Researcher: The target is a FAS1 domain-containing protein from Azospirillum, possibly just one domain of it.

Its sequence is MARTRNLVTIERVAEILGEDVEWLIDIAIELEPEDGCLTVFGPAEQCFYAFTEDGVENLKELIQIHRTGH

The starting minibinder is RRRYRRLLRRLFRLMRRFRRRFGADLYLVHDAARGLWAAPVKPAEEERVYSFSNDDLLAVSSSFETILDMIEYYIDNGGAYPFDVSPYDFNQ

In silico complex, binder last:
Amino acid sequence: MARTRNLVTIERVAEILGEDVEWLIDIAIELEPEDGCLTVFGPAEQCFYAFTEDGVENLKELIQIHRTGH
Amino acid sequence: RRRYRRLLRRLFRLMRRFRRRFGADLYLVHDAARGLWAAPVKPAEEERVYSFSNDDLLAVSSSFETILDMIEYYIDNGGAYPFDVSPYDFNQ
């Protein structure tokens, strides 16, 4: 059975979480390489961050730390 | 380094060649922890979700230069691909 990976763009994550996309970019820079934030290159010279399922969860945790001061 | 910018220009030219030859859009994903992989995109339910399958992978490498060479080879040979990418596992 083929395995699949769904990558959710940072813009879509911002919409889902109700957060500012520019702020999420700043947060995403704090993630470690293994934390599920990937760089995607596509047609028309597209380049953007996208997240695995684990990446979204790791981002949520980091957002809460920033929001609560914990 | 300016070497990364030159590699990106080569990548985007290869993506245009890929679309011209096969009628599909090629994506390259850089996972800094696991390496680089390339595949045509299968649209997900929403345009901002991209779904990739191991069976559709064209190239996998830890080297940006190497994966570009592999993509170029694939295009130049009409989709005949001698490299086995089946051991790659997105979830490991």

Where does it sit?

Modeller: Along the target's strand from Leu38 to Pro43 and its loop from Arg5 to Thr9. The binder pairs backbones with both, while its first helix covers the target's Phe41. Every structure and binding effect here is computed, not measured.

Researcher: The binder's Trp37 rests on the target's Leu7, and Asn54 pairs backbones with the target's Arg3. Would a Trp37Tyr, Asn54Ser mutant beat the starting design?

Modeller: Probably not; it is predicted to fall short. Ser54 keeps the pairing, while Tyr37 trades Leu7 for a hydrogen bond to the target's Arg5. Lost nonpolar contact may be the cost, though neither edit is isolated.

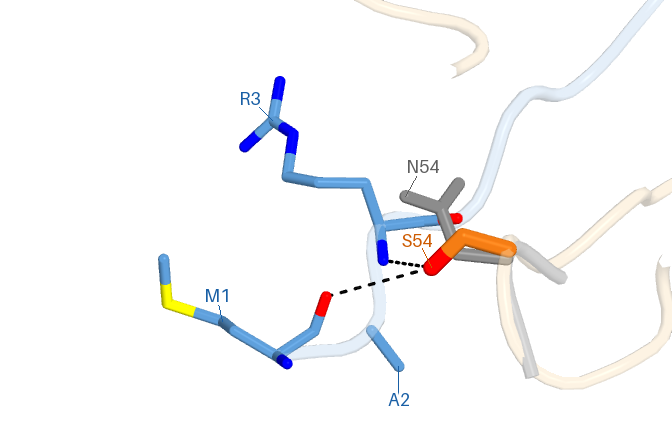
Asn54Ser near the target's Met1, Ala2 and Arg3, with the old side chain gray, the new one orange and target residues blue. Here and below, any dashes link polar atoms that lie close in one sampled model; the description keeps to bonds found in a majority of the models.

Researcher: Val29 touches the target's Leu7, Leu38 and Val40, and Ser51 hydrogen-bonds to its Asn6. Do Val29Asp and Ser51Tyr affect binding?

Modeller: They seem to: predicted binding weakens sharply, and no reliable pose emerges. Burying a charge in that greasy patch is a plausible cause, as is crowding by the tyrosine.

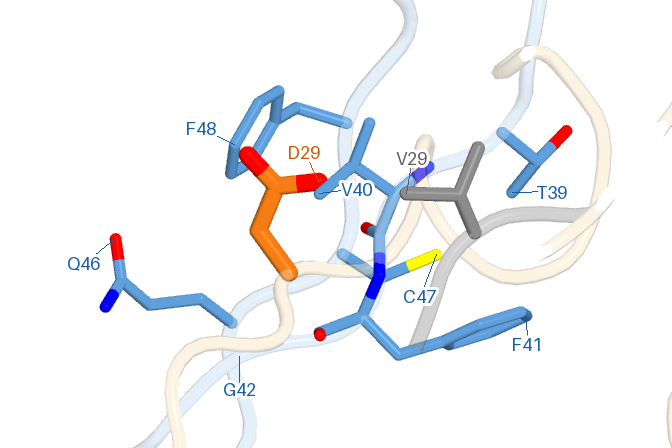
Val29Asp overlaid on the earlier pose, near the target's Thr39, Val40 and Phe41.

Researcher: Asn54 pairs with the target's Arg3, and Asp55 touches its Ala2. Would Asn54Asp with Asp55Leu tighten or loosen the grip?

Modeller: Loosen it, by prediction. Neither new residue holds a contact, and the binder's Ala33 also leaves the target's Pro33 and Glu34, suggesting that the disturbance spreads.

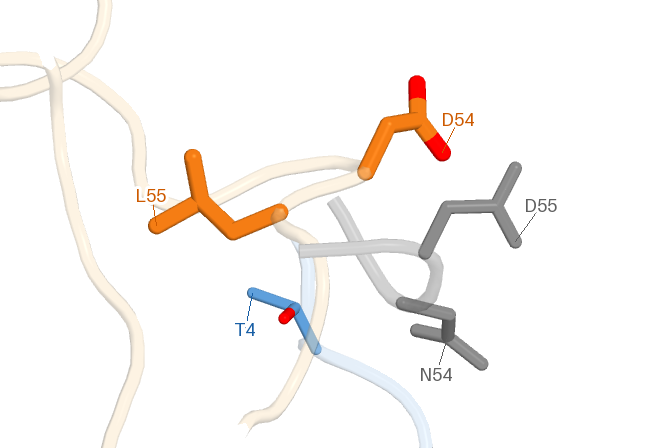
Asn54Asp and Asp55Leu near the target's Thr4.

Researcher: Leu28 lies against the target's Phe41 and pairs with its backbone; Trp37 touches the target's Leu7. Would Leu28Ser with Trp37Phe bind better?

Modeller: Probably not; it is predicted to fall far short, with no dependable placement. Both side chains shrink, perhaps removing nonpolar support for the paired strand.

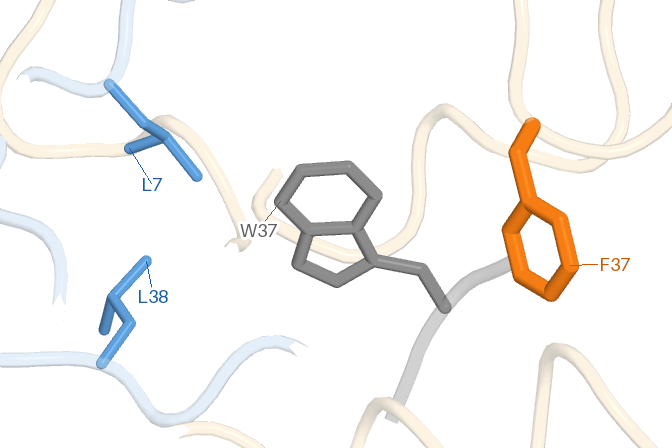
Trp37Phe overlaid on the earlier pose, near the target's Leu7 and Leu38.

Researcher: Phe52 pairs with the target's Arg5 and touches its Leu7, while Phe90 meets its Thr4 and Arg5. Do Phe52Pro and Phe90Leu matter?

Modeller: They seem to: modelled binding weakens. Pro52 hydrogen-bonds to the target's Thr4 instead, and Leu90 disengages. Proline lacks a backbone NH, which may upset the loop's pairing.

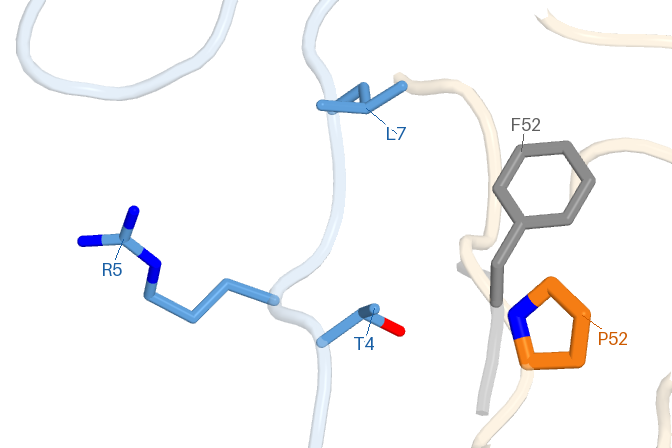
Phe52Pro near the target's Thr4, Arg5 and Leu7.

Researcher: Ala33 touches the target's Pro33 and Glu34. Arg48 pairs with the target's Thr9, touches its Arg12 and forms a salt bridge with its Glu15. Tighter or looser with Ala33Ser and Arg48Asp?

Modeller: Tighter, by prediction, making this the best design so far, with both edits carried forward. Ser33 keeps the same neighbours, and Asp48 has no lasting contact. The pose shifts: the binder's Tyr50 now pairs with Thr9, and its Tyr27 reaches the target's Phe48. That realignment may outweigh the lost salt bridge, but neither edit can be credited alone.

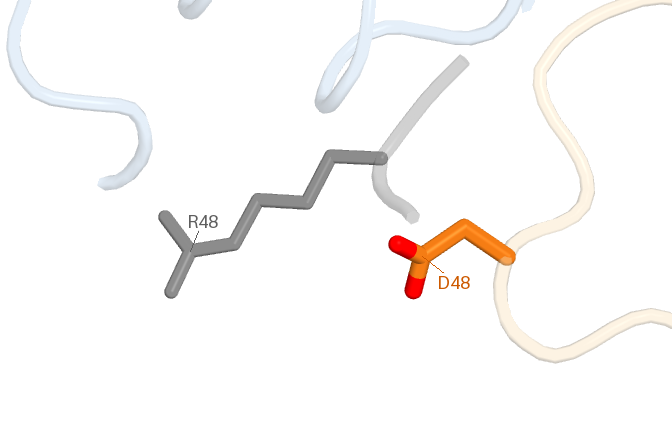
Arg48Asp, with no target residue close enough to draw.

Researcher: Leu28 now only pairs backbones with the target's Phe41. Would Leu28Tyr beat the best design so far?

Modeller: Probably not; it is predicted to fall far short. Tyr28 keeps the pairing and adds contact with Phe41, while the binder's distant Asn91 leaves the target's Thr52. These contacts hardly explain so large a drop.

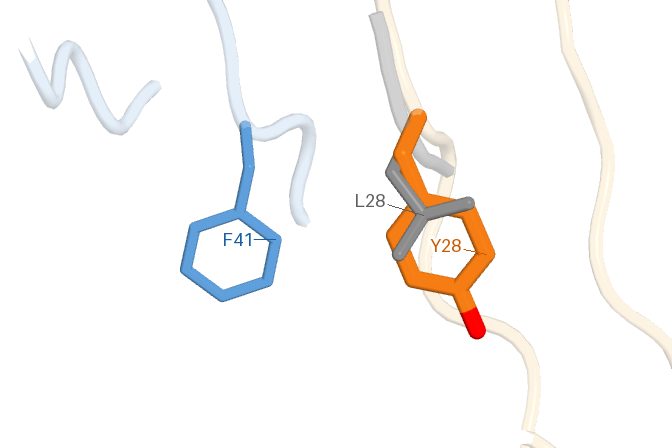
Leu28Tyr beside the target's Phe41.

Researcher: Asp25 sits against the target's Pro43. Does Asp25Val affect binding?

Modeller: It seems to: predicted binding weakens greatly, leaving no trustworthy pose. Aspartate may help shape the start of the binder's strand in a way that branched, nonpolar valine cannot.

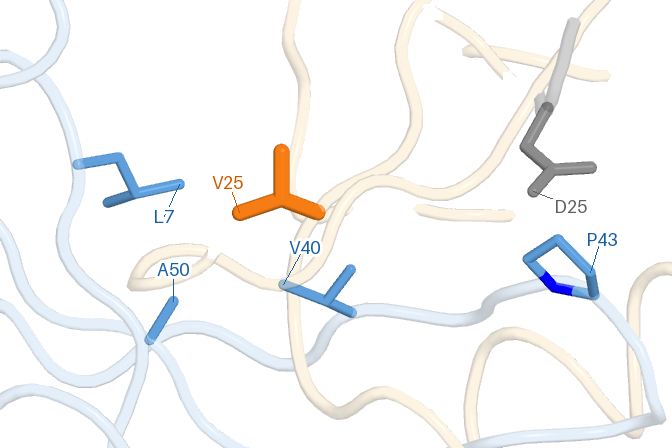
Asp25Val overlaid on the earlier pose, near the target's Val40 and Pro43.

Researcher: Ala32 touches the target's Pro33, and Phe90 now touches its Asn6 and Leu7. Would Ala32Ile with Phe90Tyr tighten or loosen the grip?

Modeller: Loosen it considerably, the prediction says. Ile32 also reaches the target's Glu34, but Tyr90 loses its hold. A hydroxyl may suit the spot beside Leu7 poorly, or isoleucine may be too bulky.

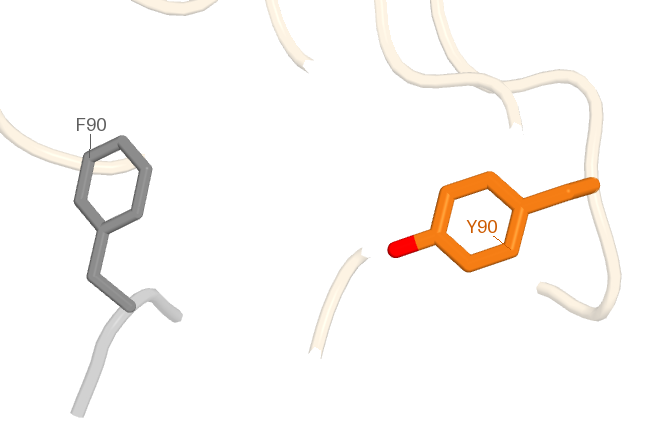
Phe90Tyr, with no target residue close enough to draw.

Researcher: Tyr4, in the first helix, only grazes the target's Phe41. Would Tyr4Met outdo the best design so far?

Modeller: Probably not; it is predicted to fall well short. Met4 makes no stable contact, and the binder shifts, parting its Tyr50 from the target's Thr9 and Arg12. The ring may help position the helix.

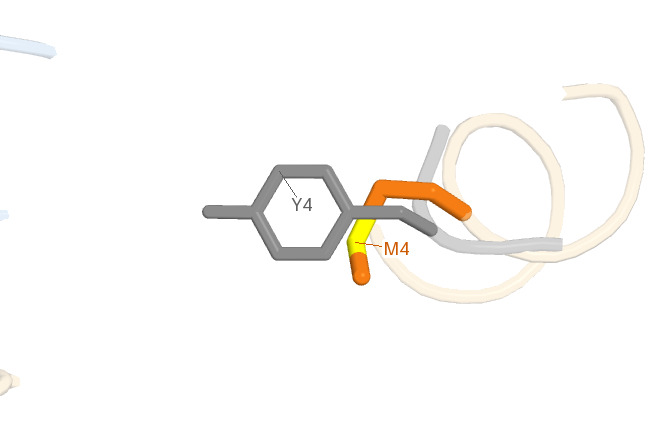
Tyr4Met, with no target residue close enough to draw.

Researcher: Asp25 meets the target's Pro43, and Ser53 its Asn6. Does Asp25Val with Ser53Leu change binding?

Modeller: It seems to: predicted binding is much weaker, with no settled pose. Asp25Val does that alone, so we learn only that Leu53 doesn't rescue it.

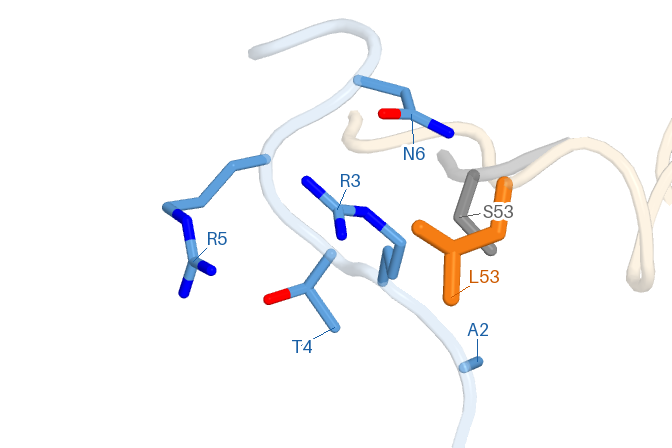
Ser53Leu overlaid on the earlier pose, near the target's Arg5 and Asn6.

Researcher: His30 pairs with the target's Thr39, and Asn91 hydrogen-bonds to the backbone of its Arg5, Asn6 and Glu53. Tighter or looser with His30Phe and Asn91Asp?

Modeller: Looser, as modelled. Phe30 keeps the pairing, but Asp91 loses those bonds and sits near the negative Glu53. Replacing a hydrogen-bond donor with a repelling charge is the likelier cause.

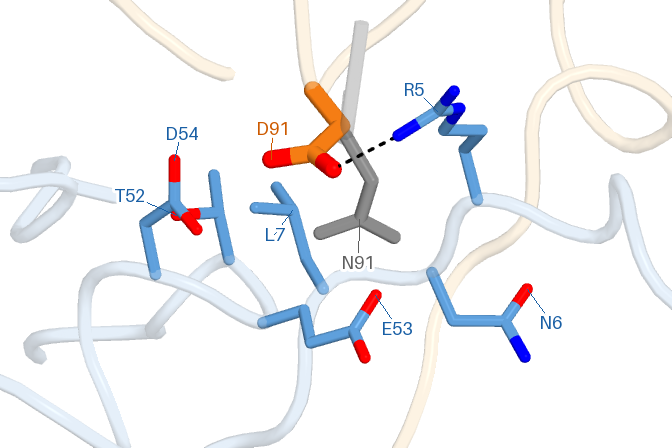
Asn91Asp near the target's Arg5, Asn6, Thr52 and Glu53.

Researcher: Tyr27 covers the target's Val40, Gly42, Pro43 and Phe48, while Asp55 now has no regular partner. Would Tyr27Asn with Asp55Glu bind better?

Modeller: Probably not; it is predicted to fall far short. Asn27 merely brushes the strand, Glu55 stays unengaged, and the binder's Val29 leaves Val40. That nonpolar surface probably needs the broad ring.

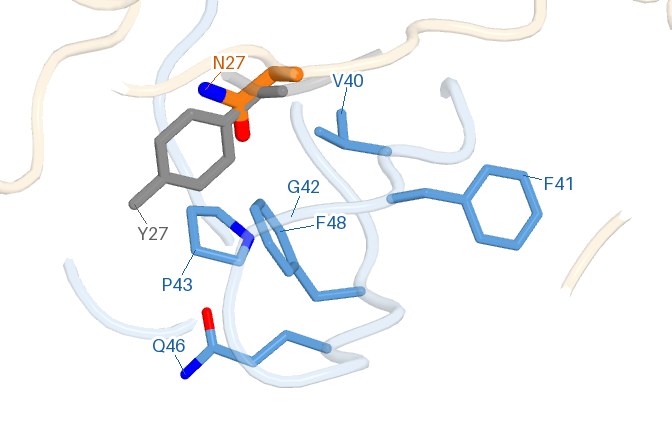
Tyr27Asn near the target's Val40, Gly42, Pro43 and Phe48.

Researcher: Phe52 now pairs with the target's Leu7 and nestles among its Leu7, Val40 and Phe48. Asn54 grazes the target's Asn6. Do Phe52Met and Asn54Leu affect binding?

Modeller: They seem to: computed binding weakens. Met52 keeps only the backbone pairing. Leu54 gains contact with the target's Arg5 and Leu7, apparently too little to replace the ring.

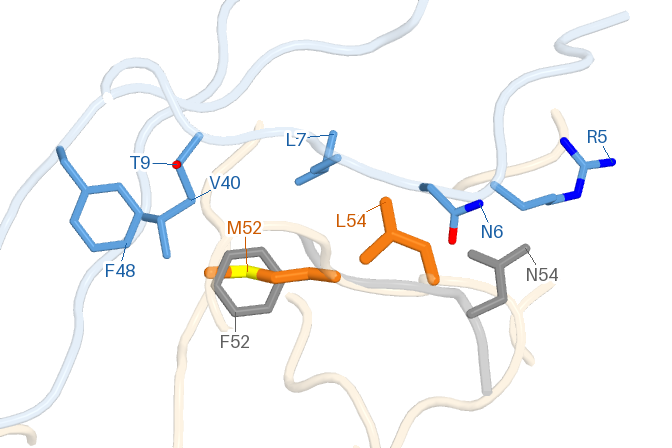
Phe52Met and Asn54Leu near the target's Arg5, Leu7, Val40 and Phe48.

Researcher: Ser33 touches the target's Pro33 and Glu34, and Phe90 its Asn6 and Leu7. Would Ser33Asn with Phe90Val tighten or loosen the grip?

Modeller: It is expected to loosen it greatly. Both positions disengage and the pose shifts, undoing the binder loop's pairing with the target's Leu7. Valine may be too short, or asparagine too large.

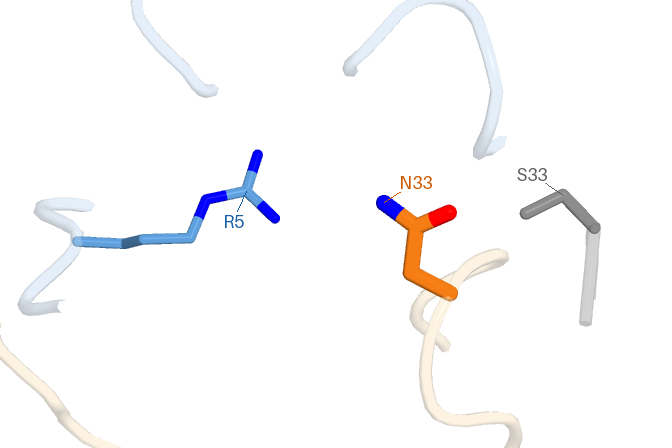
Ser33Asn near the target's Arg5.

Researcher: Tyr50 pairs with the target's Thr9 and leans on its Arg12. Would Tyr50Asp beat the best design so far?

Modeller: Most likely, yes, by prediction, so it becomes the best design so far and the edit stays. Asp50 keeps those contacts and adds hydrogen bonding to Thr9. This, perhaps with attraction to the positive Arg12, seems to outweigh sitting near the target's negative Glu15.

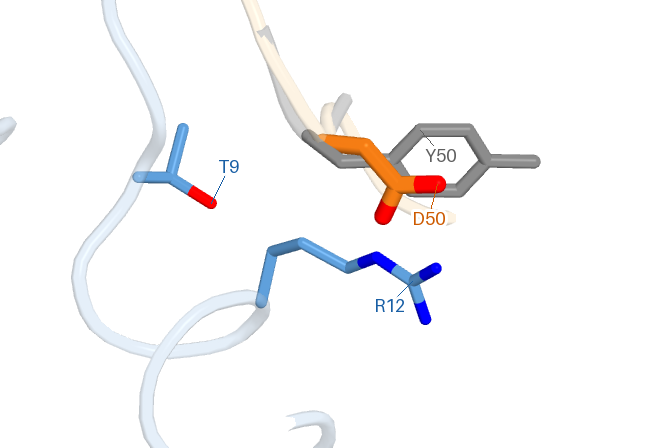
Tyr50Asp beside the target's Thr9 and Arg12.

Researcher: Phe90 rests on the target's Leu7. Does Phe90Leu alone affect binding?

Modeller: It doesn't appear to; the predictions are about even, and Phe90 stays. Leu90 still touches Leu7, though the binder's Asn91 loses its bond to the target's Asn6. A sizeable nonpolar side chain seems enough in this pose.

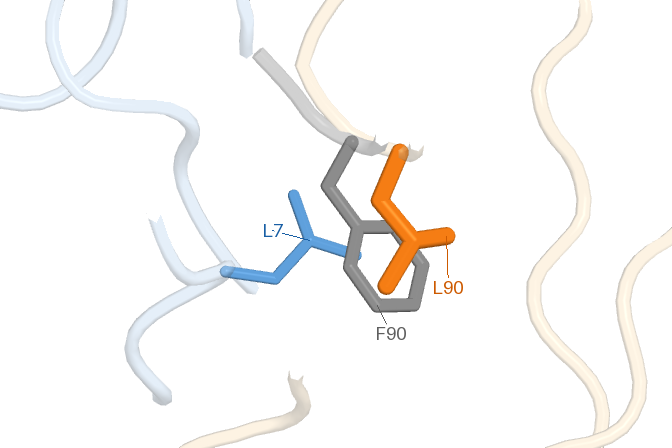
Phe90Leu beside the target's Leu7.

Researcher: Asp50 holds the target's Thr9, and Phe52 sits among its Leu7, Val40 and Phe48. Tighter or looser with Asp50Glu and Phe52Glu?

Modeller: Much looser, by prediction. Neither glutamate keeps a contact, and the pose shifts. A charge probably cannot replace the ring in that nonpolar patch, and the longer Glu50 may also fit poorly.

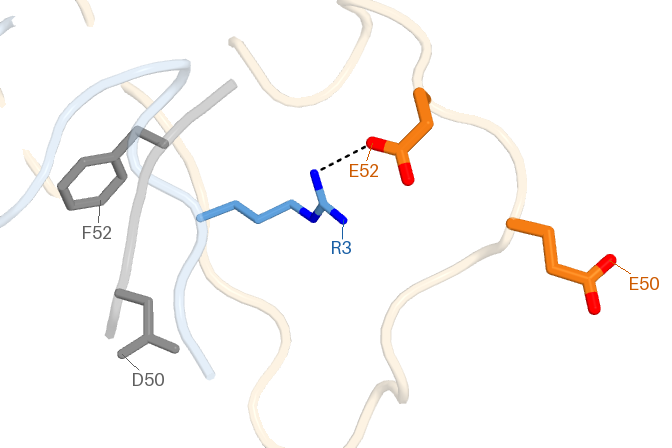
Phe52Glu and Asp50Glu, shown with the target's Arg3.

Researcher: Which design comes out best overall?

Modeller: The one carrying Ala33Ser, Arg48Asp and Tyr50Asp. It is predicted to bind far better than the start, with a confidently modelled interface.

Its sequence is RRRYRRLLRRLFRLMRRFRRRFGADLYLVHDASRGLWAAPVKPAEEEDVDSFSNDDLLAVSSSFETILDMIEYYIDNGGAYPFDVSPYDFNQ

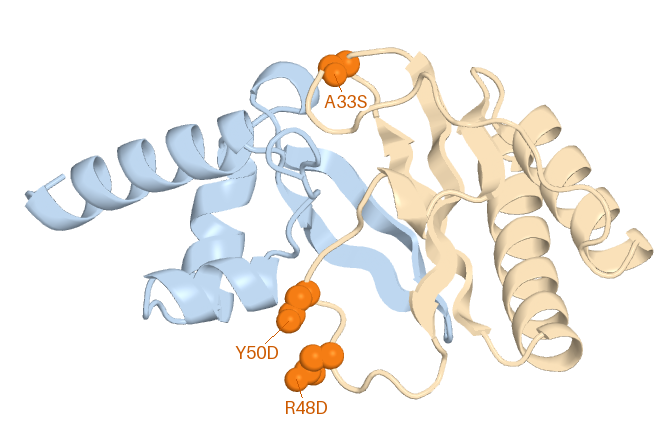
The final complex, with the target pale blue, the binder pale orange and the changed side chains as orange spheres.

Researcher: What does this target want from a binder?

Modeller: The predictions favor backbone pairing along two stretches: the binder's Leu28 and His30 with the target's Phe41 and Thr39, and the binder's Asp50 and Phe52 with the target's Thr9 and Leu7.

The target's exposed nonpolar surface appears to want rings at binder positions 27 and 52, a nonpolar residue like valine at 29, and phenylalanine or leucine at 90. The binder's Leu8, Leu11, Phe12 and Met15 cover the target's Phe41, though no mutant tests them. Around the edges, the predictions favor aspartate at binder position 50, asparagine at 91, and Ser33 together with Asp48.

They argue against charges at binder positions 29, 52 and 91, proline at 52 and added bulk at 32 or 33, although that evidence comes from paired edits. Single edits favor keeping the binder's Tyr4, Asp25 and Leu28, even though their contacts look modest.